Nanobody substitutions against a DRTGG domain-containing protein

The surface this nanobody covers combines a helix face, a short strand and neighbouring loops, with lysines from other helices at its margins. It belongs to a DRTGG domain-containing protein from Spirochaetales.

Target sequence: MITIADIITSLPAHLVSAGSHAKDIQITNIIAGDLMSDILVSVDTGCLLVTGLASEQAVRTADIVCAEAVLLVNDKLPSAGMKKLAEESGMTLLATPLPMFDACVALGNILSYS

Starting nanobody: DVQLVESGGGLVQPGGSLRLSCAASGFTFSSYNMGWFRQAPGKEREFIGAIIKGGDFAFYAISEKGRFTISRDNSKNTLYLQMNSLRPEDTAVYYCAKTDKDYISPGTEFDYWGQGTLVTVSS

Co-folded model of the target and the binder:
């Protein structure tokens, strides 16, 4: 399992918003995709939602499936509404310059060593 | 005008502890990400760590992991750096910094710095 700090330094990633429990987050798996209906059928603990959907819908979906955090790929900049909703819901939000495939590979490697 | 004033530096023995403060004014402190840097004599300025606005999440350069703790008190407009287990290699001028970026990462550019406070670790 890996921490938010591990993702920031190793992926690499930017931390955009930290939920109140961000320092206690332990990531054990990832769920990746851009179609939120596919994400909604996934229920797992300790998951990181990895998506290119830089909108409030991704935050709402993450909250529903109890994801620990959301990671935006492709250097997507979250909208002001997305950031505000993440702050209000306590959802930790990160962004990486990596495309989806490269981000998932990097995350897989980090998880293999933790 | 943005003003950052570091304090709490001084002479300390190896193994000792020191808490640095940074008084911030001229901006809404709670709305901005903050960081600490240091510069040893003859070396480039080195990133220590950063803390995100609105919370207590901080991350640190790998070399500083475990000995330093960054915190903030938004009600006092003050940023803190707690340094423990100090070594002679920690001798440097320590700088408080503010970034206009709404994210933090090891490579985040910081736009404003204080004057610095000198920390000397010597027996």
């Amino acid at each position: 399992m890996i921490t938010i700090a591990d993702i920031i330094t190793s992926l690499p990633a930017h931390l955009v918003s930290a939920g109140s429990h961000a320092k206690d987050i332990q990531i054990t798996n990832i769920i990746a995709g851009d179609l939120m209906s596919d994400i909604l059928v996934s229920v797992d603990t300790g998951c990181l939602l990895v998506t290119g959907l830089a909108s409030e819908q991704a935050v709402r979906t993450a909250d529903i499936v109890c994801a620990e955090a959301v990671l935006l790929v492709n250097d997507k900049l979250p909208s002001a509404g997305m950031k505000k909703l993440a702050e209000e819901s306590g959802m930790t939000l990160l962004a990486t310059p990596l495309p989806m495939f490269d981000a998932c590979v990097a995350l897989g490697n980090i998880l293999s060593y933790s | 005008d943005v003003q950052l004033v570091e304090s709490g530096g001084g002479l300390v023995q190896p193994g000792g502890s020191l808490r640095l403060s940074c008084a911030a004014s001229g901006f809404t402190f709670s709305s901005y990400n903050m960081g600490w840097f240091r510069q040893a004599p003859g070396k480039e300025r080195e990133f220590i760590g950063a803390i995100i606005k609105g919370g207590d999440f901080a991350f640190y350069a790998i070399s500083e992991k475990g000995r330093f703790t960054i915190s903030r008190d938004n009600s006092k407009n003050t940023l803190y750096l707690q340094m423990n287990s100090l070594r002679p290699e920690d001798t440097a001028v320590y700088y408080c910094a503010k970034t206009d970026k709404d994210y933090i990462s090891p490579g985040t550019e910081f736009d404003y710095w204080g004057q610095g406070t000198l920390v000397t670790v010597s027996s």

Numbering runs sequentially along each chain, without an antibody scheme. The binder's CDR2 loop lies over target residues including I4, A5, I8 and K23, while CDR3 follows the target strand from H14 to V16 and reaches K83. All structures and binding outcomes here are computed, not measured. Each mutant is made from and compared with the incumbent, the best design so far.

1. Binder F57 nestles among target I4, A5, I8, L15, A18, A22 and K23; binder F59 touches target I8, and binder D102 forms a salt bridge with target K83. Do F57L, F59L and D102E push affinity up or down? Prediction: Down, sharply. No reliable pose emerges. The smaller leucines may underfill this largely nonpolar patch, though the longer acid could also contribute.

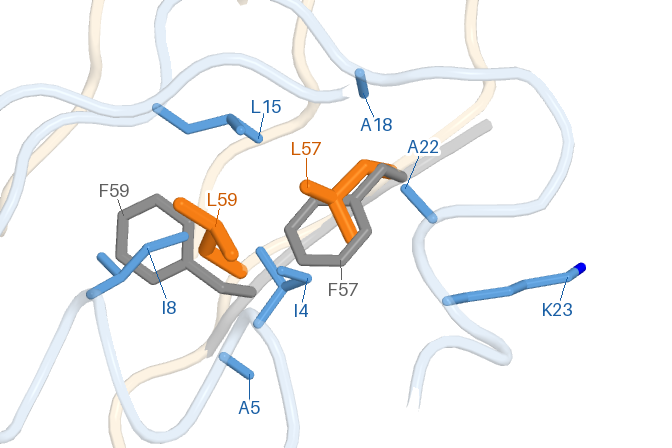
F57L and F59L laid onto the earlier design's pose near target I4, I8 and L15, with old side chains gray, new ones orange and target residues blue. In every panel, a dashed line is a polar contact in that particular model; the discussion ignores those that don't recur across predictions.

2. What happens to binding if the same patch-covering phenylalanines and bridging aspartate change through F57H, F59W and D102E? Prediction: It likely falls a long way. The binder cannot be placed with confidence. Histidine may be too polar for the patch, but its effect is not separated from the others.

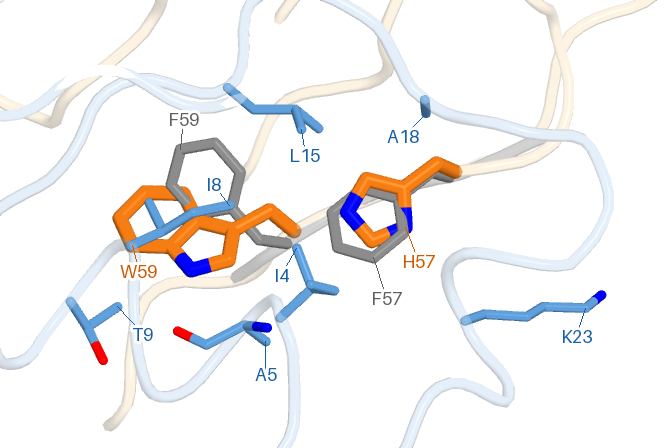
F57H and F59W overlaid on the earlier pose, beside target I4, I8, T9 and L15.

3. Binder D56 pairs with target K23. Binder I104 rests against target L15, their backbones hydrogen-bonded, and binder P106 meets target I8 and T9. How do D56N, I104Y and P106V change affinity? Prediction: They probably lower it greatly. The pose is uncertain. Losing a charge, adding bulk at the strand and removing proline's rigidity are all plausible costs.

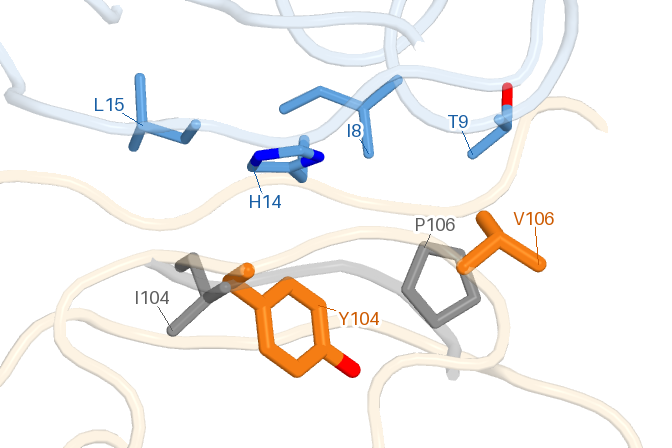
I104Y and P106V with target I8, T9, H14 and L15.

4. Binder I52 lies against target L15, S17 and A18, sharing L15 with binder I104. Would you expect I52N with I104Y to move affinity up or down? Prediction: Far down. No dependable complex is modelled. The surface around target L15 may prefer compact hydrocarbon to an amide and a bulky ring.

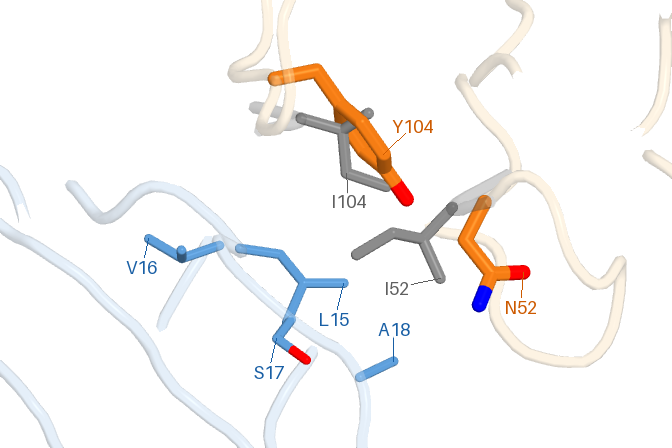
I104Y and I52N beside target L15, V16, S17 and A18.

5. Binder D102 pairs with target K83, while binder G107 has no lasting contact. What happens to binding with D102Y and G107L? Prediction: It likely goes up, and this mutant becomes the incumbent. Y102 lies against target V16 and K83, whereas L107 finds no steady partner. Binder F59 gains target A5, and binder I52 loses its packing. The ring's broad surface may compensate for the salt bridge, though L107 could help by shaping the loop.

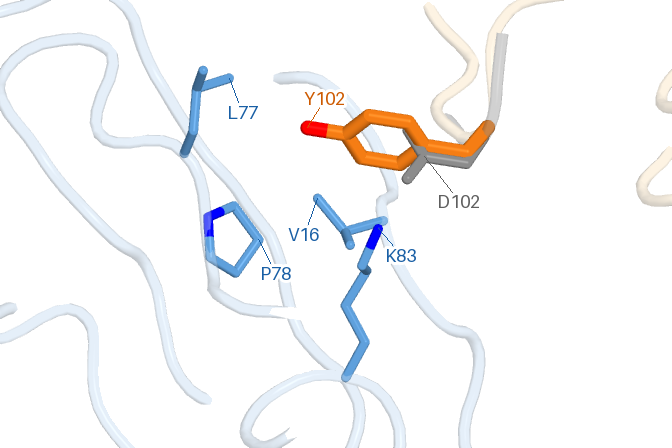
D102Y among target V16, L77, P78 and K83.

6. Binder Y102 now covers target V16 and K83, and binder L107 remains unengaged. How do Y102D and L107E change affinity? Prediction: They probably reduce it severely. The K83 salt bridge returns, and binder I52 and D56 engage target L15 and K23. However, binder I104 loses its packing with target L15, and binder S105 its hydrogen bond to target H14. Only E107 distinguishes this mutant from the start, so an acid there may unsettle CDR3.

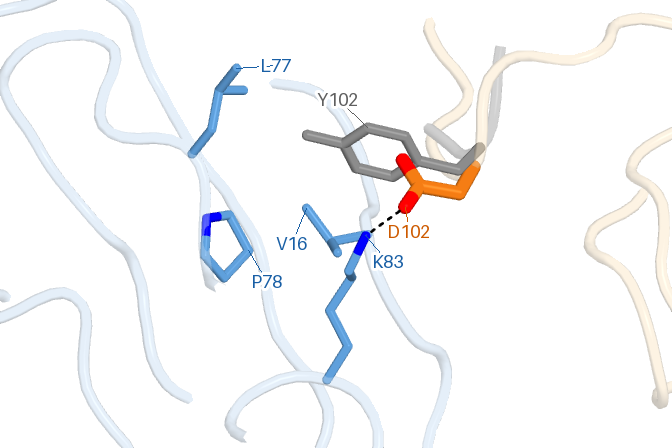
Y102D with target V16, L77, P78 and K83.

7. Binder F57 occupies the patch around target I4, I8 and L15, and binder F59 touches target A5 and I8. In your view, do F57Y and F59W push affinity up or down? Prediction: Neither direction, it seems, so the incumbent stays. Y57 hydrogen-bonds to the backbone of target A5, W59 bonds to target T9, and binder K53 pairs with target E87. Binder S105 loses its bond to target H14. The new polar contacts may merely repay that loss and the cost of displacing water.

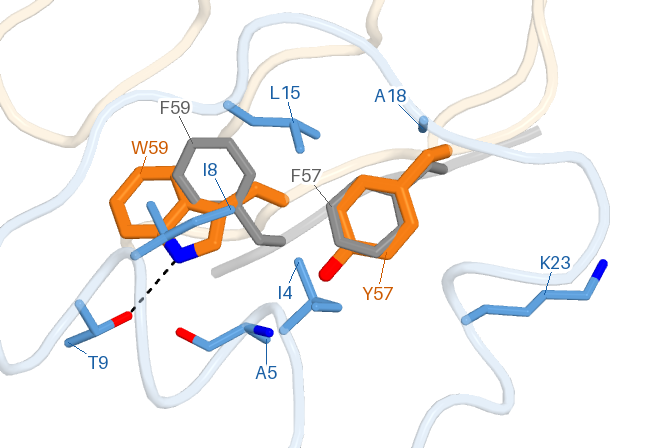
F57Y and F59W near target A5, I8, T9 and L15.

8. Binder S105 touches and hydrogen-bonds to target H14, which binder T108 only grazes; binder N33, in CDR1, has no steady contact. What happens to binding with N33D, S105V and T108D? Prediction: It likely drops steeply. No convincing pose is found. Valine lacks serine's hydroxyl and may crowd the strand, while the added acids could disturb the loops.

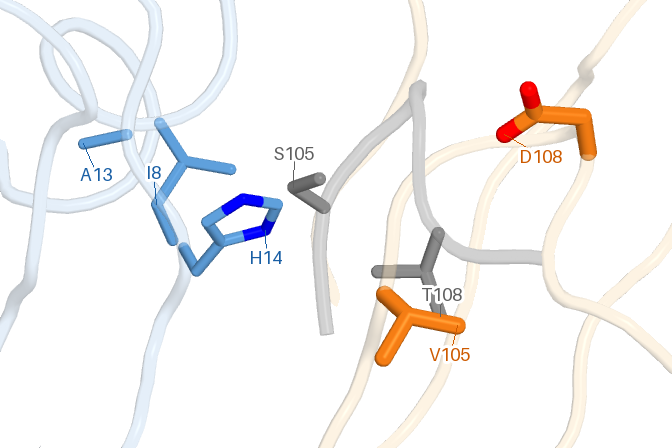
S105V and T108D laid onto the earlier pose, with target I8, A13 and H14.

9. Binder F57 and F59 cover the target helix at A5 and I8, and binder I104 holds target L15. How do F57Q, F59Y and I104W change affinity? Prediction: They probably weaken it greatly. The binder's placement is unresolved. Flexible, polar glutamine may be a poor substitute for a ring, and tryptophan may be too large beside the strand.

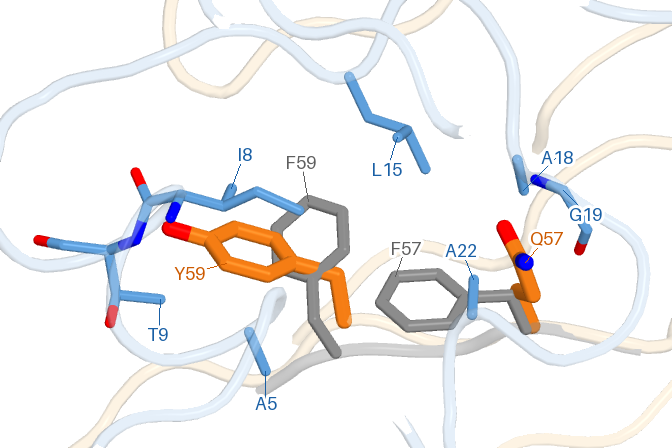
F57Q and F59Y overlaid on the earlier pose near target A5, I8, T9 and L15.

10. Binder F59 contacts target A5 and I8, while binder Y103 lies across target H14 and V16. Do F59I and Y103T send affinity up or down? Prediction: Down, by a wide margin. There is no trustworthy pose to inspect. Smaller, branched side chains probably cannot span the surfaces that these rings cover.

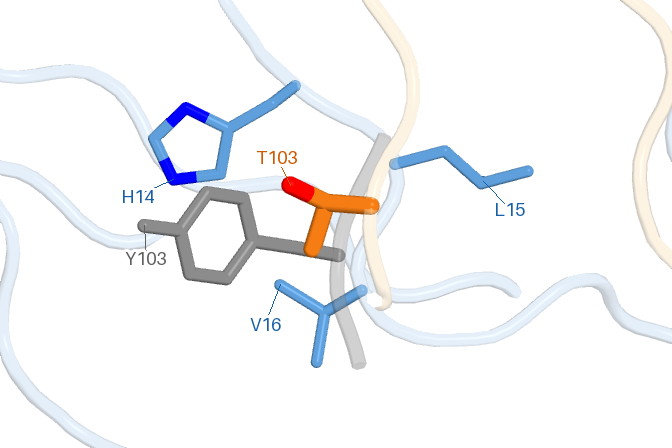
Y103T beside target H14, L15 and V16.

11. Binder Y102 leans on target V16 and K83, binder S105 bonds to target H14, and binder L107 has no regular partner. What happens to binding with Y102D, S105G and L107Y? Prediction: It likely rises, making this mutant the incumbent. D102 restores the K83 salt bridge, G105 only brushes the target, and Y107 settles against target P12 and H14. Binder T108 now hydrogen-bonds to H14, and binder Y103 reaches target L77. Glycine may let the loop rearrange around H14 while tyrosine adds coverage, but neither is tested alone.

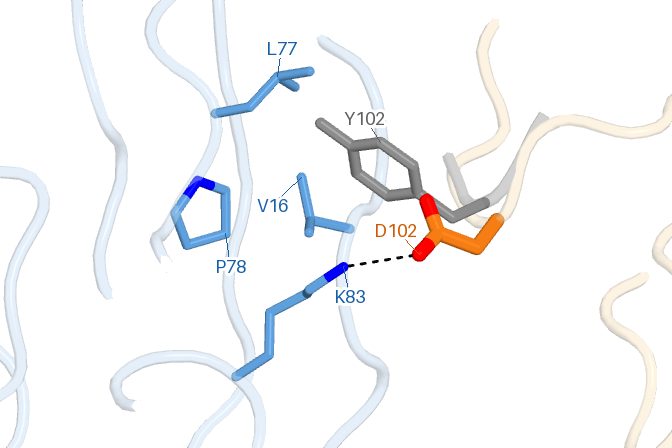
Y102D near target V16, L77, P78 and K83.

12. Binder I52 now only skims target L15 and A18, and binder I104 keeps its backbone bond to L15. How do I52S and I104L change affinity? Prediction: They probably lower it substantially. Those contacts persist, and binder K53 pairs with target E87, yet binder F59, Y103 and T108 lose their respective links to target A5, L77 and H14. Local contacts do not explain the drop; subtly altered loop shapes might.

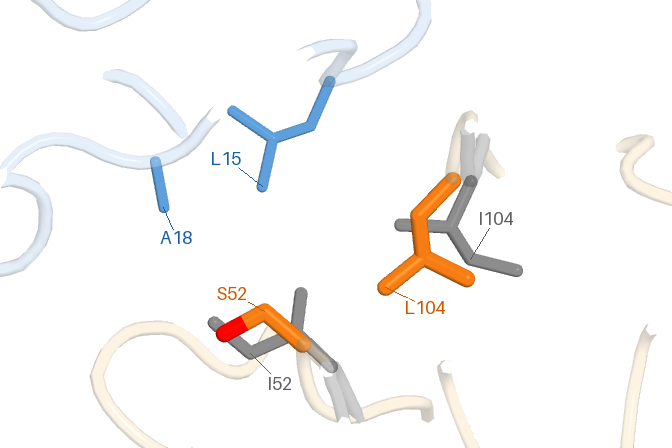
I104L and I52S with target L15 and A18.

13. Binder I104 bonds to the backbone of target L15, and binder T108 to target H14. Which way do I104L and T108A push affinity? Prediction: Strongly down. The backbone bond survives, but alanine cannot replace threonine's hydrogen bond. Binder Y103 also loses target V16 and L77, and binder Y107 loses target P12, suggesting that CDR3 sits less snugly.

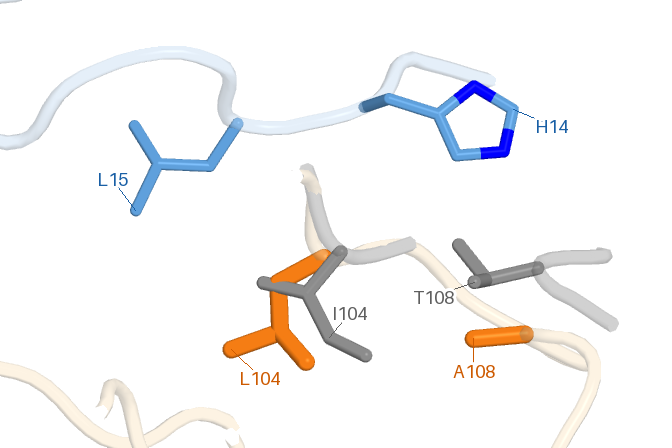
I104L and T108A beside target H14 and L15.

14. Binder Y103 covers target H14, V16 and L77; binder G105 grazes target I8, A13 and H14; binder Y107 meets target P12 and H14. What happens to binding with Y103K, G105A and Y107F? Prediction: It likely falls sharply. The model gives no settled pose. Lysine may suit the nonpolar V16 and L77 poorly, although the added methyl and missing hydroxyl could matter too.

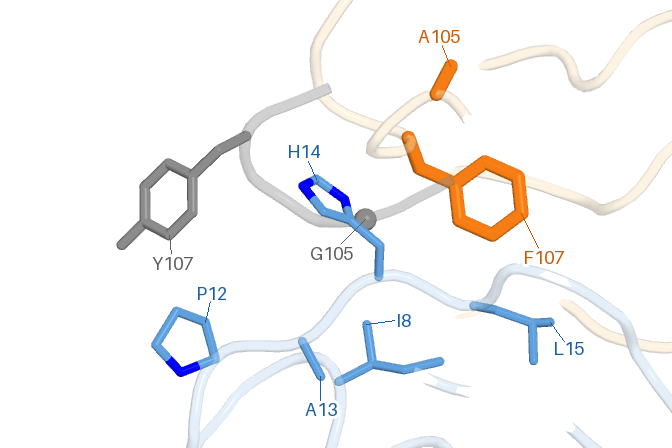
Y107F and G105A laid onto the earlier pose near target I8, P12, A13 and H14.

15. Binder F59 rests on target A5 and I8, and binder I104 pairs its backbone with target L15. How do F59M and I104F change affinity? Prediction: They probably cut it heavily. The arrangement of the complex is unclear. Methionine gives up a flat packing face, and a ring at 104 may obstruct backbone pairing.

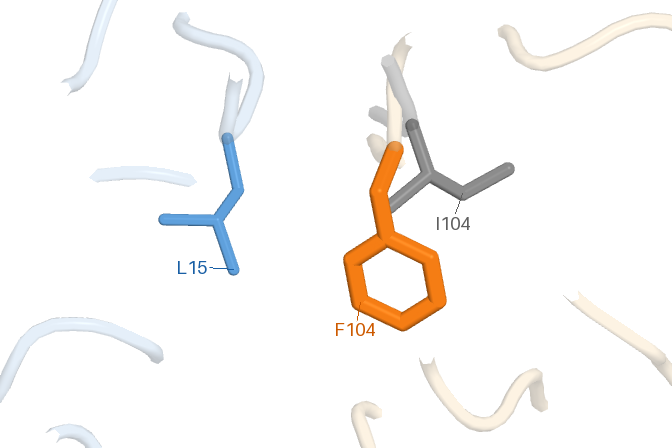
I104F next to target L15.

16. Binder F57 spans target I4, A5, I8, L15, A22 and K23, and binder P106 also touches I8. Would F57V and P106L move affinity up or down? Prediction: Down. V57 retains only target A5 and A22, while L106 shifts to target T9. Binder I52 and F59 gain some packing, but binder Y103 loses target L77 and binder T108 its hydrogen bond. Valine seems too short to fill the patch.

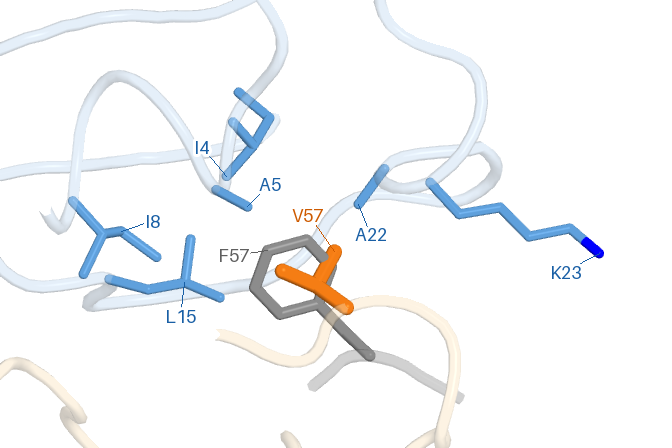
F57V among target I4, A5, I8, L15, A22 and K23.

17. Binder I104 bonds to target L15, and binder G105 lightly touches target I8, A13 and H14. What happens to binding with I104L and G105L? Prediction: It likely weakens a great deal. No credible pose results. Leucine at 105 may wedge the loop away from the strand, although I104L also appears in other mutants with large predicted losses.

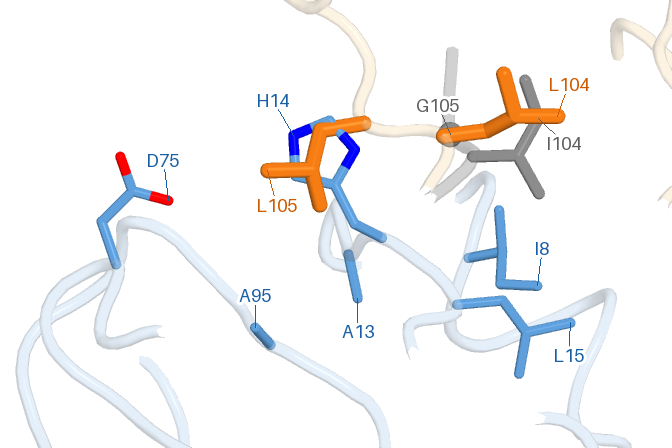
G105L and I104L overlaid on the earlier pose, with target I8, A13, H14 and L15.

18. Binder G105 skims the target near A13, binder P106 meets target I8, and binder Y107 covers target P12 and H14. How do G105Y, P106V and Y107F change affinity? Prediction: They probably lower it drastically. New contacts cannot be assigned reliably. Replacing both glycine and proline may disrupt a turn that depends on their unusual backbone preferences.

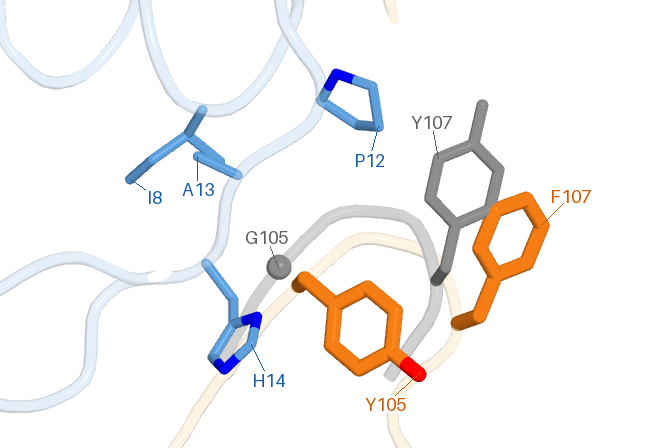
Y107F and G105Y near target I8, P12, A13 and H14.

The best design overall is mutant 11, which differs from the start by S105G and G107Y. It is predicted to bind far better than the starting nanobody, with moderate confidence in its modelled interface.

Final sequence: DVQLVESGGGLVQPGGSLRLSCAASGFTFSSYNMGWFRQAPGKEREFIGAIIKGGDFAFYAISEKGRFTISRDNSKNTLYLQMNSLRPEDTAVYYCAKTDKDYIGPYTEFDYWGQGTLVTVSS

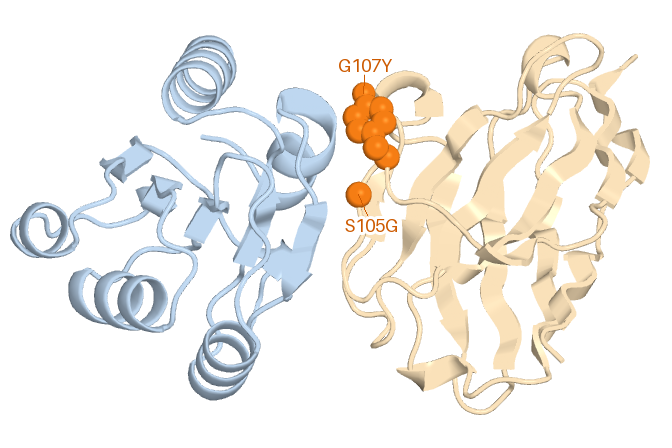
The whole final complex, with the target pale blue, the binder pale orange and side chains that differ from the start as orange spheres.

In CDR2, the predictions favor large aromatic side chains at binder positions 57 and 59, covering the target's nonpolar patch around A5 and I8. Phenylalanines suffice, and a tyrosine and tryptophan pair does about as well. In CDR3, they favor Y103 across target H14, V16 and L77, I104 bonded to the backbone of target L15, and a compact G105 and P106 turn by target I8. Binder Y107 and T108 supply a ring and a hydrogen bond at target H14. Binder position 102 can meet target K83 with aspartate or tyrosine, depending on the rest of the loop.

The predictions disfavor small or strongly polar replacements for the rings at 57, 59 and 103, bulk at 105, loss of P106, acids at 107 or 108, and every tested replacement of I104, even leucine. Because each mutant combines substitutions, these preferences are inferred from patterns across mutants.